Interviewer: What chemical problem does this site pose?

Designer: It is a mixed surface. Small residues and cysteines leave backbone exposed, lysines bring positive charge, and a tyrosine and a histidine offer flat faces. A binder has to cover the greasy parts without leaving polar groups unsatisfied.

Interviewer: The target is an aldehyde-activating protein from Gammaproteobacteria, and the sequence shown may be one domain of it. The binder is a nanobody. Both are numbered sequentially along the chain.

Target sequence: MNYSSTCSCGKVAIKISLPKNIEEYEPRACDCDFCMARSLSYLSDSNGQLKVYHSSELEPFKQGSEQASFWQCSSCHDLVVVTCEIDNHTKGAINARMFEKQYNLKPAVSVSPKTLAPEEKLNRWNTVWLKVEFCD

Starting nanobody: EVQLVESGGGLVQAGGSLRLSCAASGFTYRVIAMTWYRQAPGKEREWVAAILGNGRTNYADSVKGRFTISRDNSKNTVYLQMNSLKPEDTAVYYCNVLEFSDSGTFLEYWGQGTQVTVSS

Predicted structure:
Amino acid sequence: MNYSSTCSCGKVAIKISLPKNIEEYEPRACDCDFCMARSLSYLSDSNGQLKVYHSSELEPFKQGSEQASFWQCSSCHDLVVVTCEIDNHTKGAINARMFEKQYNLKPAVSVSPKTLAPEEKLNRWNTVWLKVEFCD
Amino acid sequence: EVQLVESGGGLVQAGGSLRLSCAASGFTYRVIAMTWYRQAPGKEREWVAAILGNGRTNYADSVKGRFTISRDNSKNTVYLQMNSLKPEDTAVYYCNVLEFSDSGTFLEYWGQGTQVTVSS
């Protein structure tokens, strides 16, 4: 199933392929201070794919343990996607807010990745995150 | 080639209202967004509001509840209704159009700008 969206100002577009209906996913809300302060939650599926268009308009930054990159629009500052590099592949999770106005998403469930060792976080992300391609 | 002409700027007292217009023509590809930006003297240009191709509207936090963006498709015109204006809203306001081709190419167009001055 294929879905599309943009950031608030329209500069960054995404297309996501998911094996299930998007409304069947439970978004994951990280309980770290950064994610809680911004009410962030994420969608992913290891059998899904994400294409991020006009990705030159995204600016990356790091938080917490700095294992993952957070990508926000340079114009409207919407957080679009969080990524990490695993074995020369980009894996990531999409900010659920990208779809909340278009679909009746399930309530987010709280998760605590901060309790995991760095290796455990990478292994978990590899098993649950999307394959990500940045396109220009 | 997309061409954009803004109008409706001017001098207004704080608490007042203005309505900006952006007449657009020459679209070739799918319109992703029609957007207002503003630039105050000595500051970087900042995003204000967008109306997306599907009709959804989005606003910067600094203008939510005071500004309303809308579109008249019959005239290819985008409006920005600005209420409860503050001196901090003083800027040149620019209309912007973003088009997106099926090959993933973005094309961005800017108007010449219209001055809005809010006196205290």

Designer: The structures are computed, and so is every verdict on whether a replacement raises, lowers or preserves binding; nothing here is measured. In the starting model, the binder's I32 packs on the target's G10, W47 on S8, C9 and C76, and A50 on C9. R56 lies against K101 and Q102, N58 hydrogen-bonds to K101 and the backbone of S8, F106 packs on Y53 and H54, and E108 forms a salt bridge with K11.

Interviewer: The first design combines L52S in CDR2 with L98E and F106N in CDR3. L52 lightly brushes the target's T6 to G10, L98 grazes G10 and K11, and F106 packs on Y53 and H54. How does it compare with the baseline in affinity?

Designer: It is predicted to fall far short, so the starting design remains the baseline. The model finds no trustworthy placement for the new side chains. Swapping three greasy residues for polar or charged ones probably strips away packing, but the trio can't show which one matters most.

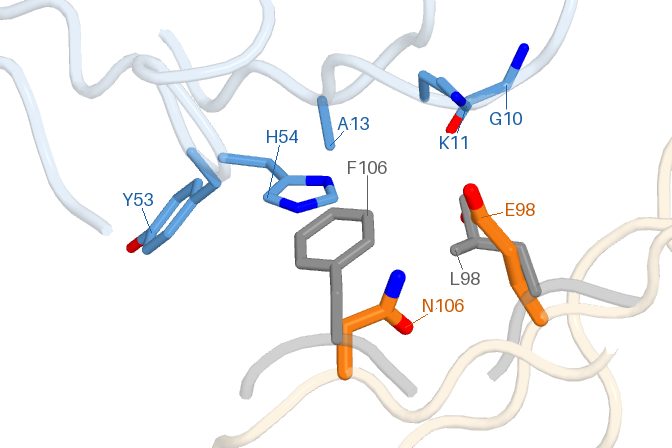
L98E and F106N laid onto the earlier design's pose, near target residues G10, K11, A13, Y53 and H54; old side chains are gray, new ones orange and the target's residues blue. Here and below, any dashes link polar atoms that lie close in one sampled model; the discussion ignores those that don't recur across predictions.

Interviewer: Now F106Y alone, at that CDR3 ring over Y53 and H54. Does it weaken or strengthen binding?

Designer: It weakens it, by prediction, and the baseline stays. Y106 packs on the target's K11 and H54 but no longer on Y53, and R56 loses Q102. The lost packing is a plausible reason in this setting.

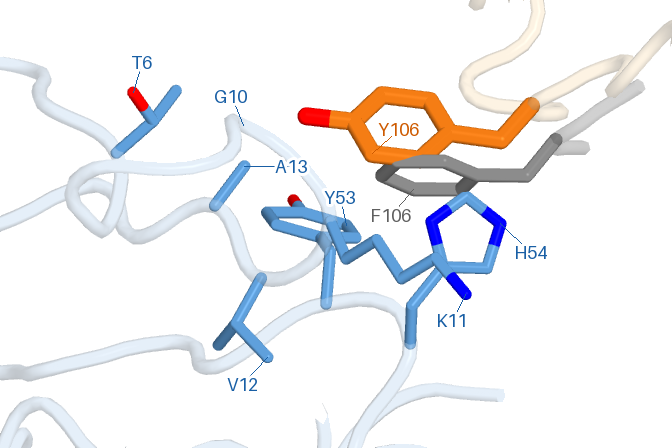
F106Y, with target residues including G10, K11, Y53 and H54.

Interviewer: I32V trims the CDR1 side chain that packs on G10. If it is made, does binding suffer?

Designer: Yes, it is predicted to suffer, and the baseline is unchanged. V32 makes only slight contact with T6 and G10, and R56 again loses Q102. Valine is smaller than isoleucine, so it likely covers less here.

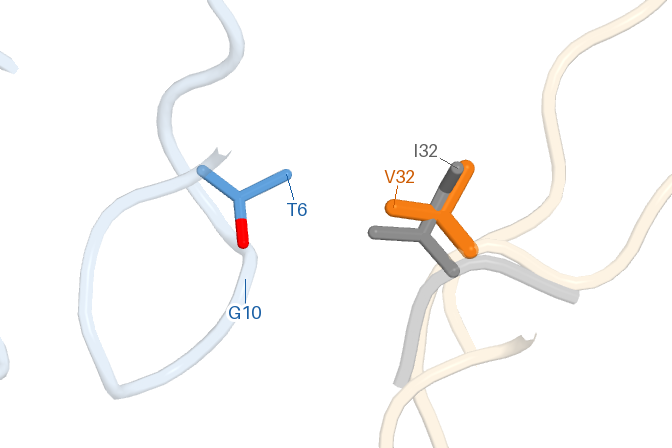
I32V, with target residues T6 and G10.

Interviewer: L98G removes the CDR3 side chain that grazes G10 and K11. Could it give the binder a tighter hold?

Designer: No, the expected hold is much looser, and the design is set aside. The model can't place this variant with confidence. Glycine has no side chain to offer the target, which may be the cause.

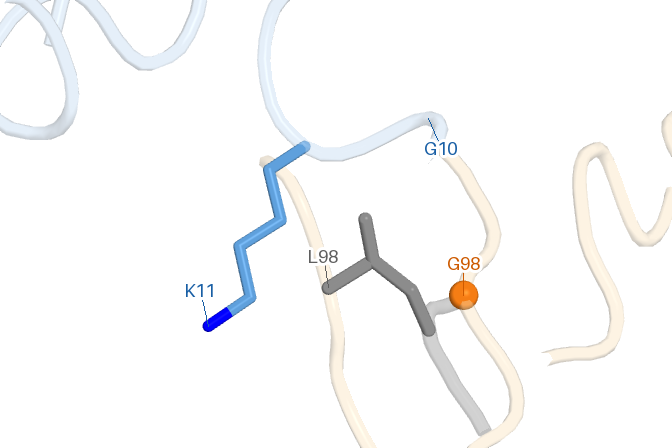
L98G, with target residues G10 and K11.

Interviewer: N58D is in CDR2. N58 packs on S8 and hydrogen-bonds to both its backbone and K101. How does the aspartate design compare with the baseline?

Designer: It is predicted to be far weaker, so N58 stays. No reliable pose emerges. A negative charge might seem welcome beside K101, yet losing the neutral amide that serves both partners probably costs more.

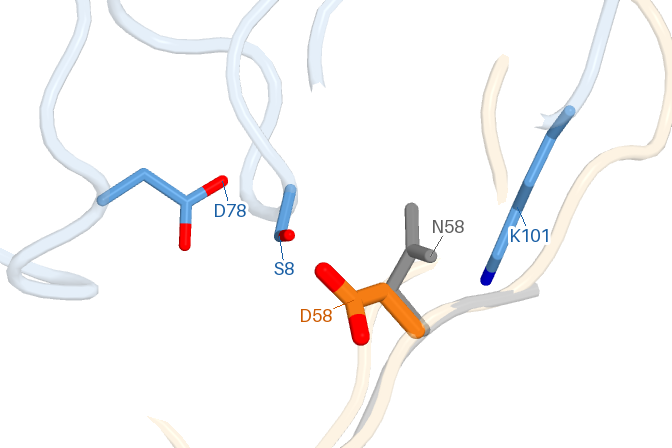
N58D laid onto the earlier design's pose, with target residues S8, D78 and K101.

Interviewer: Next is R56Y, also in CDR2, where R56 packs on K101 and Q102. Does it weaken or strengthen binding?

Designer: It strengthens it, according to the prediction, and R56Y is carried into the new baseline. Y56 packs on Q102, and the backbone of T57 gains a hydrogen bond to K101. A likely reason is that arginine and K101 are both positive, while tyrosine is neutral and aromatic.

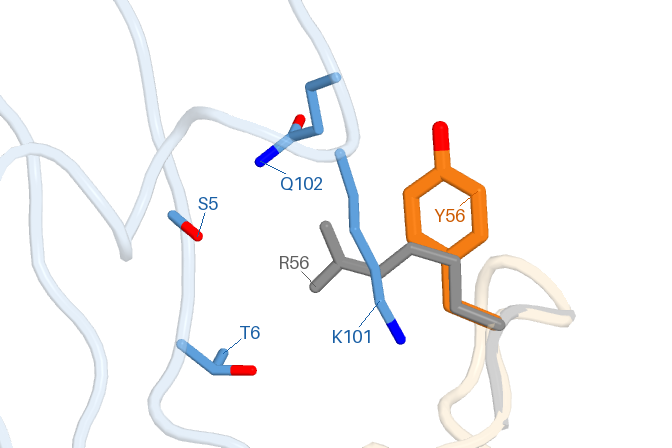
R56Y, with target residues S5, T6, K101 and Q102.

Interviewer: On that baseline, L98 packs on K11. If L98N is made, does binding suffer?

Designer: No, binding is predicted to improve, and L98N joins the baseline. N98 hydrogen-bonds to the backbone of G10. Elsewhere, T35 bonds to the backbone of C9, Y37 packs on K11 and W47 reaches S75, while I32 loses G10 and T57 loses its bond to K101. A small, uncharged polar group probably suits this exposed backbone.

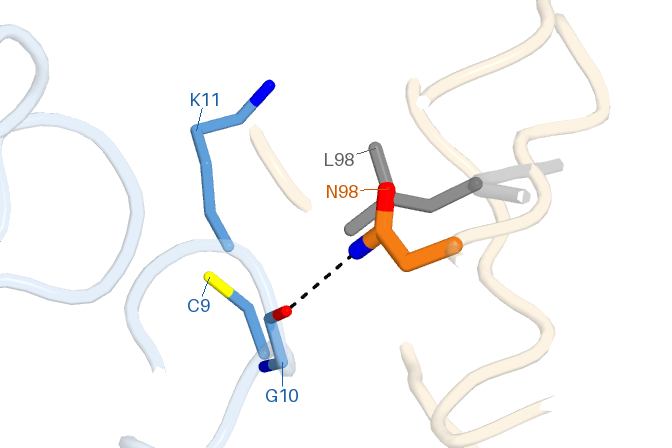
L98N, with target residues C9, G10 and K11.

Interviewer: F106Y comes up again, on this new baseline, where F106 packs on K11, A13 and H54. Could it tighten the hold now?

Designer: No, a looser hold is predicted, and F106 stays. Y106 packs on A13, Y53 and H54 and hydrogen-bonds to the backbone of G10, and E108 adds packing on H54. But N98 loses its own bond to G10. One bond may simply replace another, though the contacts don't fully explain a decline.

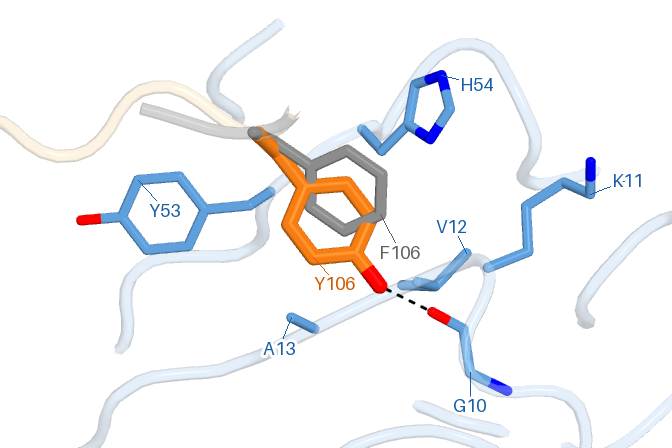
F106Y on the later baseline, with target residues including G10, A13, Y53 and H54.

Interviewer: The next design makes F106Y together with Y29G in CDR1 and L52V in CDR2. Y29 has no steady contact, L52 brushes T6 to S8 and G10, and F106 packs as before. How does the trio compare with the baseline?

Designer: It is predicted to bind better, and all three replacements are carried forward. Y106 hydrogen-bonds to the backbone of G10, packs on A13, Y53 and H54, and makes a backbone bond to H54. V52 still only brushes the loop, and G29 touches nothing steadily. T57 regains its backbone bond to K101, while Y56, N98 and D102 each lose a hydrogen bond. The contacts don't show why the trio works, so no single replacement gets the credit.

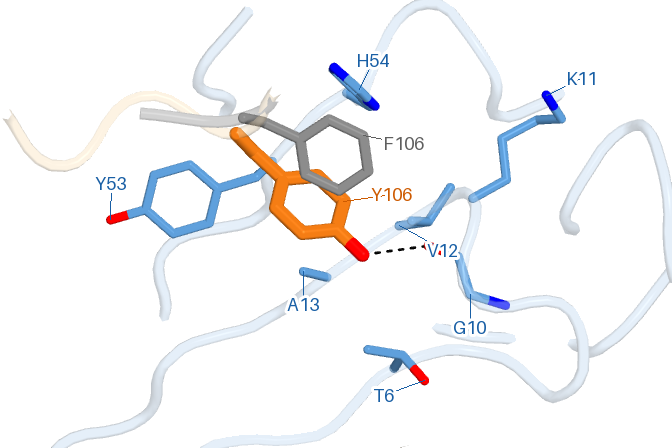
F106Y from the triple replacement, with target residues including G10, A13, Y53 and H54.

Interviewer: F100 in CDR3 packs on A13, K15 and Y53. With F100Y, does binding weaken or strengthen?

Designer: It weakens greatly, by prediction, and the baseline holds. Y100 hydrogen-bonds to K15, but the packing is gone. That bond probably doesn't repay the loss.

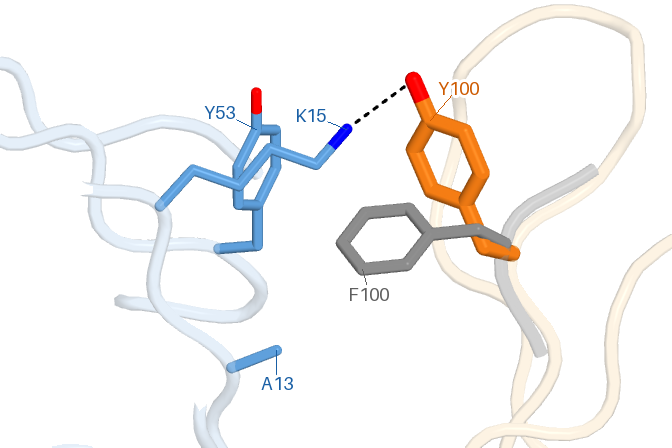
F100Y, with target residues A13, K15 and Y53.

Interviewer: F100N puts a small polar group at the same place. Does binding suffer?

Designer: Yes, and the predicted loss is again large, so F100 stays. The model settles on no dependable pose. Asparagine lacks the aromatic ring, so it likely can't fill the same space.

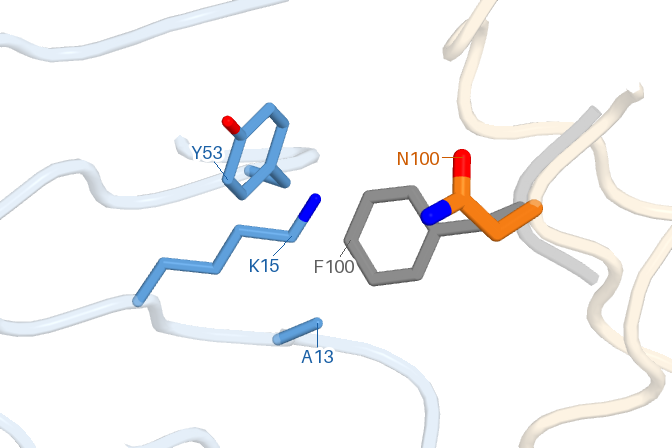
F100N laid onto the earlier design's pose, with target residues A13, K15 and Y53.

Interviewer: T57L is in CDR2, where T57's backbone hydrogen-bonds to K101. Could leucine give a tighter hold?

Designer: No, the hold is predicted to stay about the same, and the baseline is kept. L57 is only marginally in touch with K101. The backbone bond may therefore contribute little.

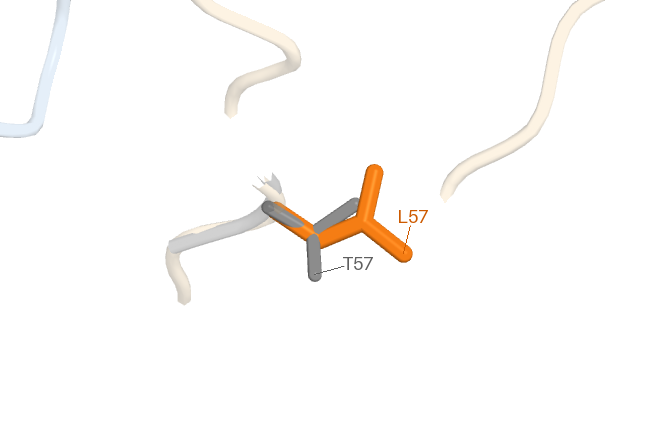
T57L, with no target residue close enough to be drawn.

Interviewer: This design joins Y56G, N58A and Y106F. Y56 packs on K101 and Q102, N58 bonds to K101 and the backbone of S8, and Y106 bonds to the backbone of G10 and packs on A13, Y53 and H54. How does it compare?

Designer: It is predicted to fall far short, and nothing is carried forward. The model gives no credible placement. Removing two polar, contact-making side chains from CDR2 probably hurts, but the shares can't be separated.

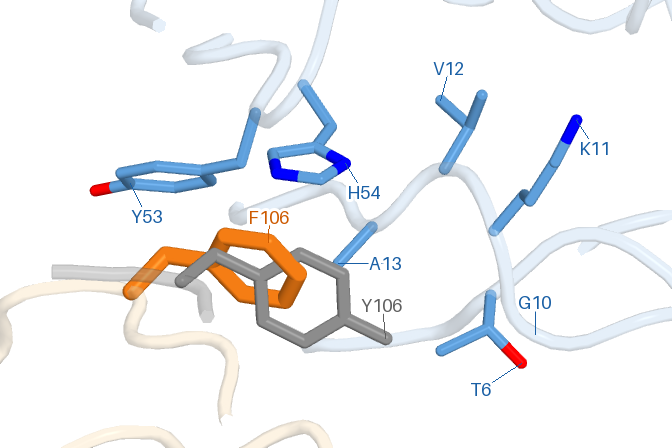
Y106F from the triple replacement, with target residues including G10, A13, Y53 and H54.

Interviewer: Then take Y106F alone, from the same starting contacts. Does it weaken or strengthen binding?

Designer: It weakens it, the prediction says, so Y106 stays. F106 keeps its packing and its backbone bond to H54 but loses the side-chain bond to G10, which N98 picks up instead. Phenylalanine is favored over tyrosine before G29 and V52 arrive, and tyrosine over phenylalanine after. The contacts don't reveal why.

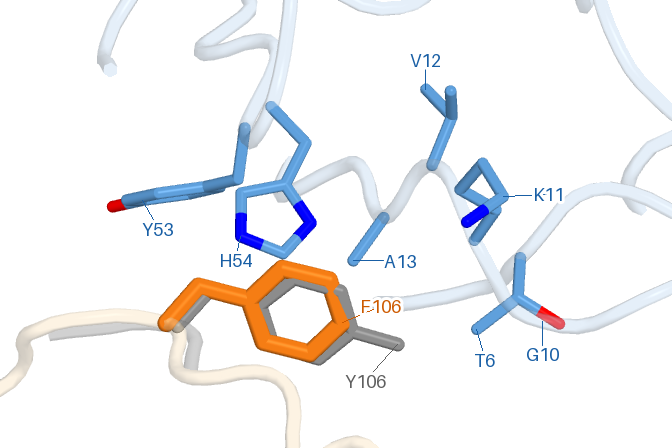
Y106F, with target residues including G10, A13, Y53 and H54.

Interviewer: L107V changes a CDR3 residue that lightly touches H54. Does binding suffer?

Designer: No, it is predicted to hold steady, and the baseline is kept. V107 touches H54 just as lightly, so a slightly smaller greasy group likely changes little.

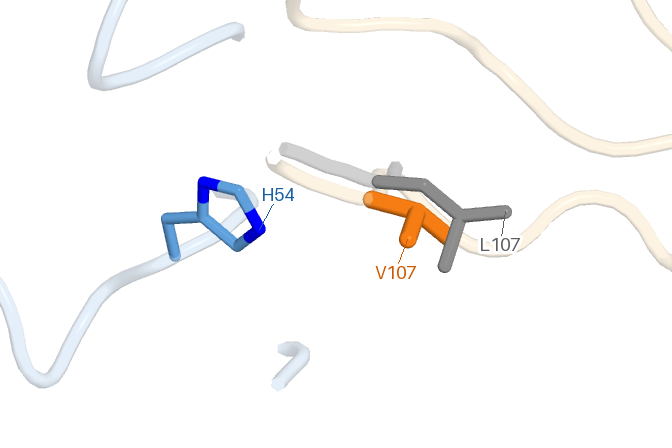
L107V, with target residue H54.

Interviewer: And L107I, at the same light contact with H54? Could it tighten the hold?

Designer: No, a similar hold is predicted, and L107 stays. I107 makes the same faint contact. Isoleucine is as greasy as leucine and the same size, which fits the small effect.

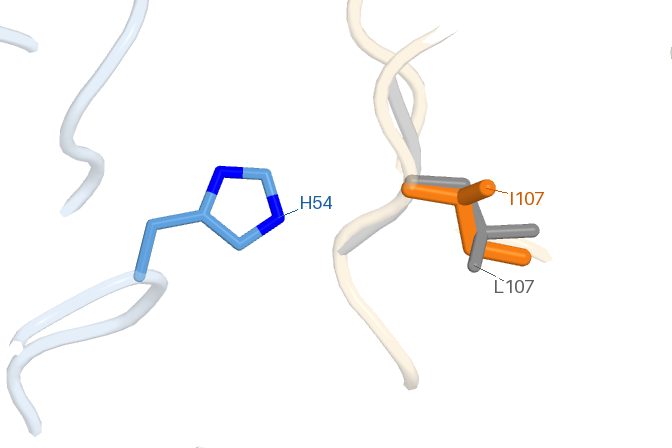
L107I, with target residue H54.

Interviewer: Which design stands as the best overall?

Designer: The one carrying Y29G, L52V, R56Y, L98N and F106Y, predicted to bind far better than the starting nanobody.

Final nanobody: EVQLVESGGGLVQAGGSLRLSCAASGFTGRVIAMTWYRQAPGKEREWVAAIVGNGYTNYADSVKGRFTISRDNSKNTVYLQMNSLKPEDTAVYYCNVNEFSDSGTYLEYWGQGTQVTVSS

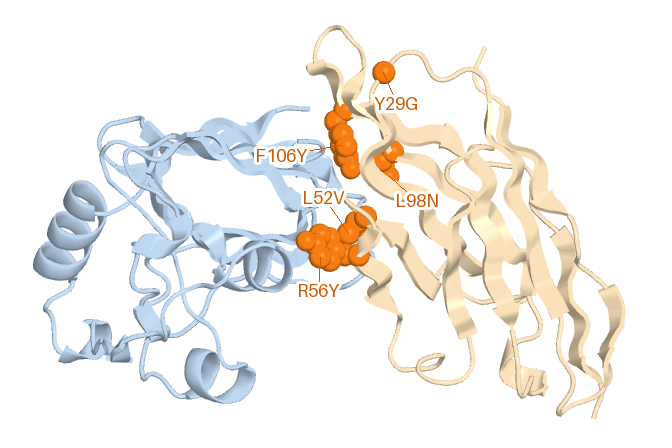
The whole final complex, with the target pale blue, the binder pale orange and the side chains that differ from the start as orange spheres.

Interviewer: So what does this target want from a binder?

Designer: The predictions favor an aromatic ring without added polarity at 100, over A13, K15 and Y53; both replacements there cost a lot. At 58 they favor asparagine's neutral amide, facing S8 and K101. Aspartate fails clearly, while alanine is tested only in company. At 56, a neutral aromatic is preferred to a positive arginine beside K101.

Position 98 suits asparagine near the G10 backbone; glycine is heavily penalized, and glutamate appears only in a losing trio. Position 106 wants an aromatic, but whether tyrosine or phenylalanine is better depends on the rest of the binder, so it is worth retesting after other changes. At 32, trimming isoleucine to valine costs binding in the starting design.

Positions 57 and 107 tolerate the greasy replacements tried, so they offer little leverage. W47 on the cysteine loops, A50 on C9 and E108 with K11 persist in the final model, but they are never varied, so their importance is only inferred. Above all, avoid giving up packing at 100 for one new hydrogen bond.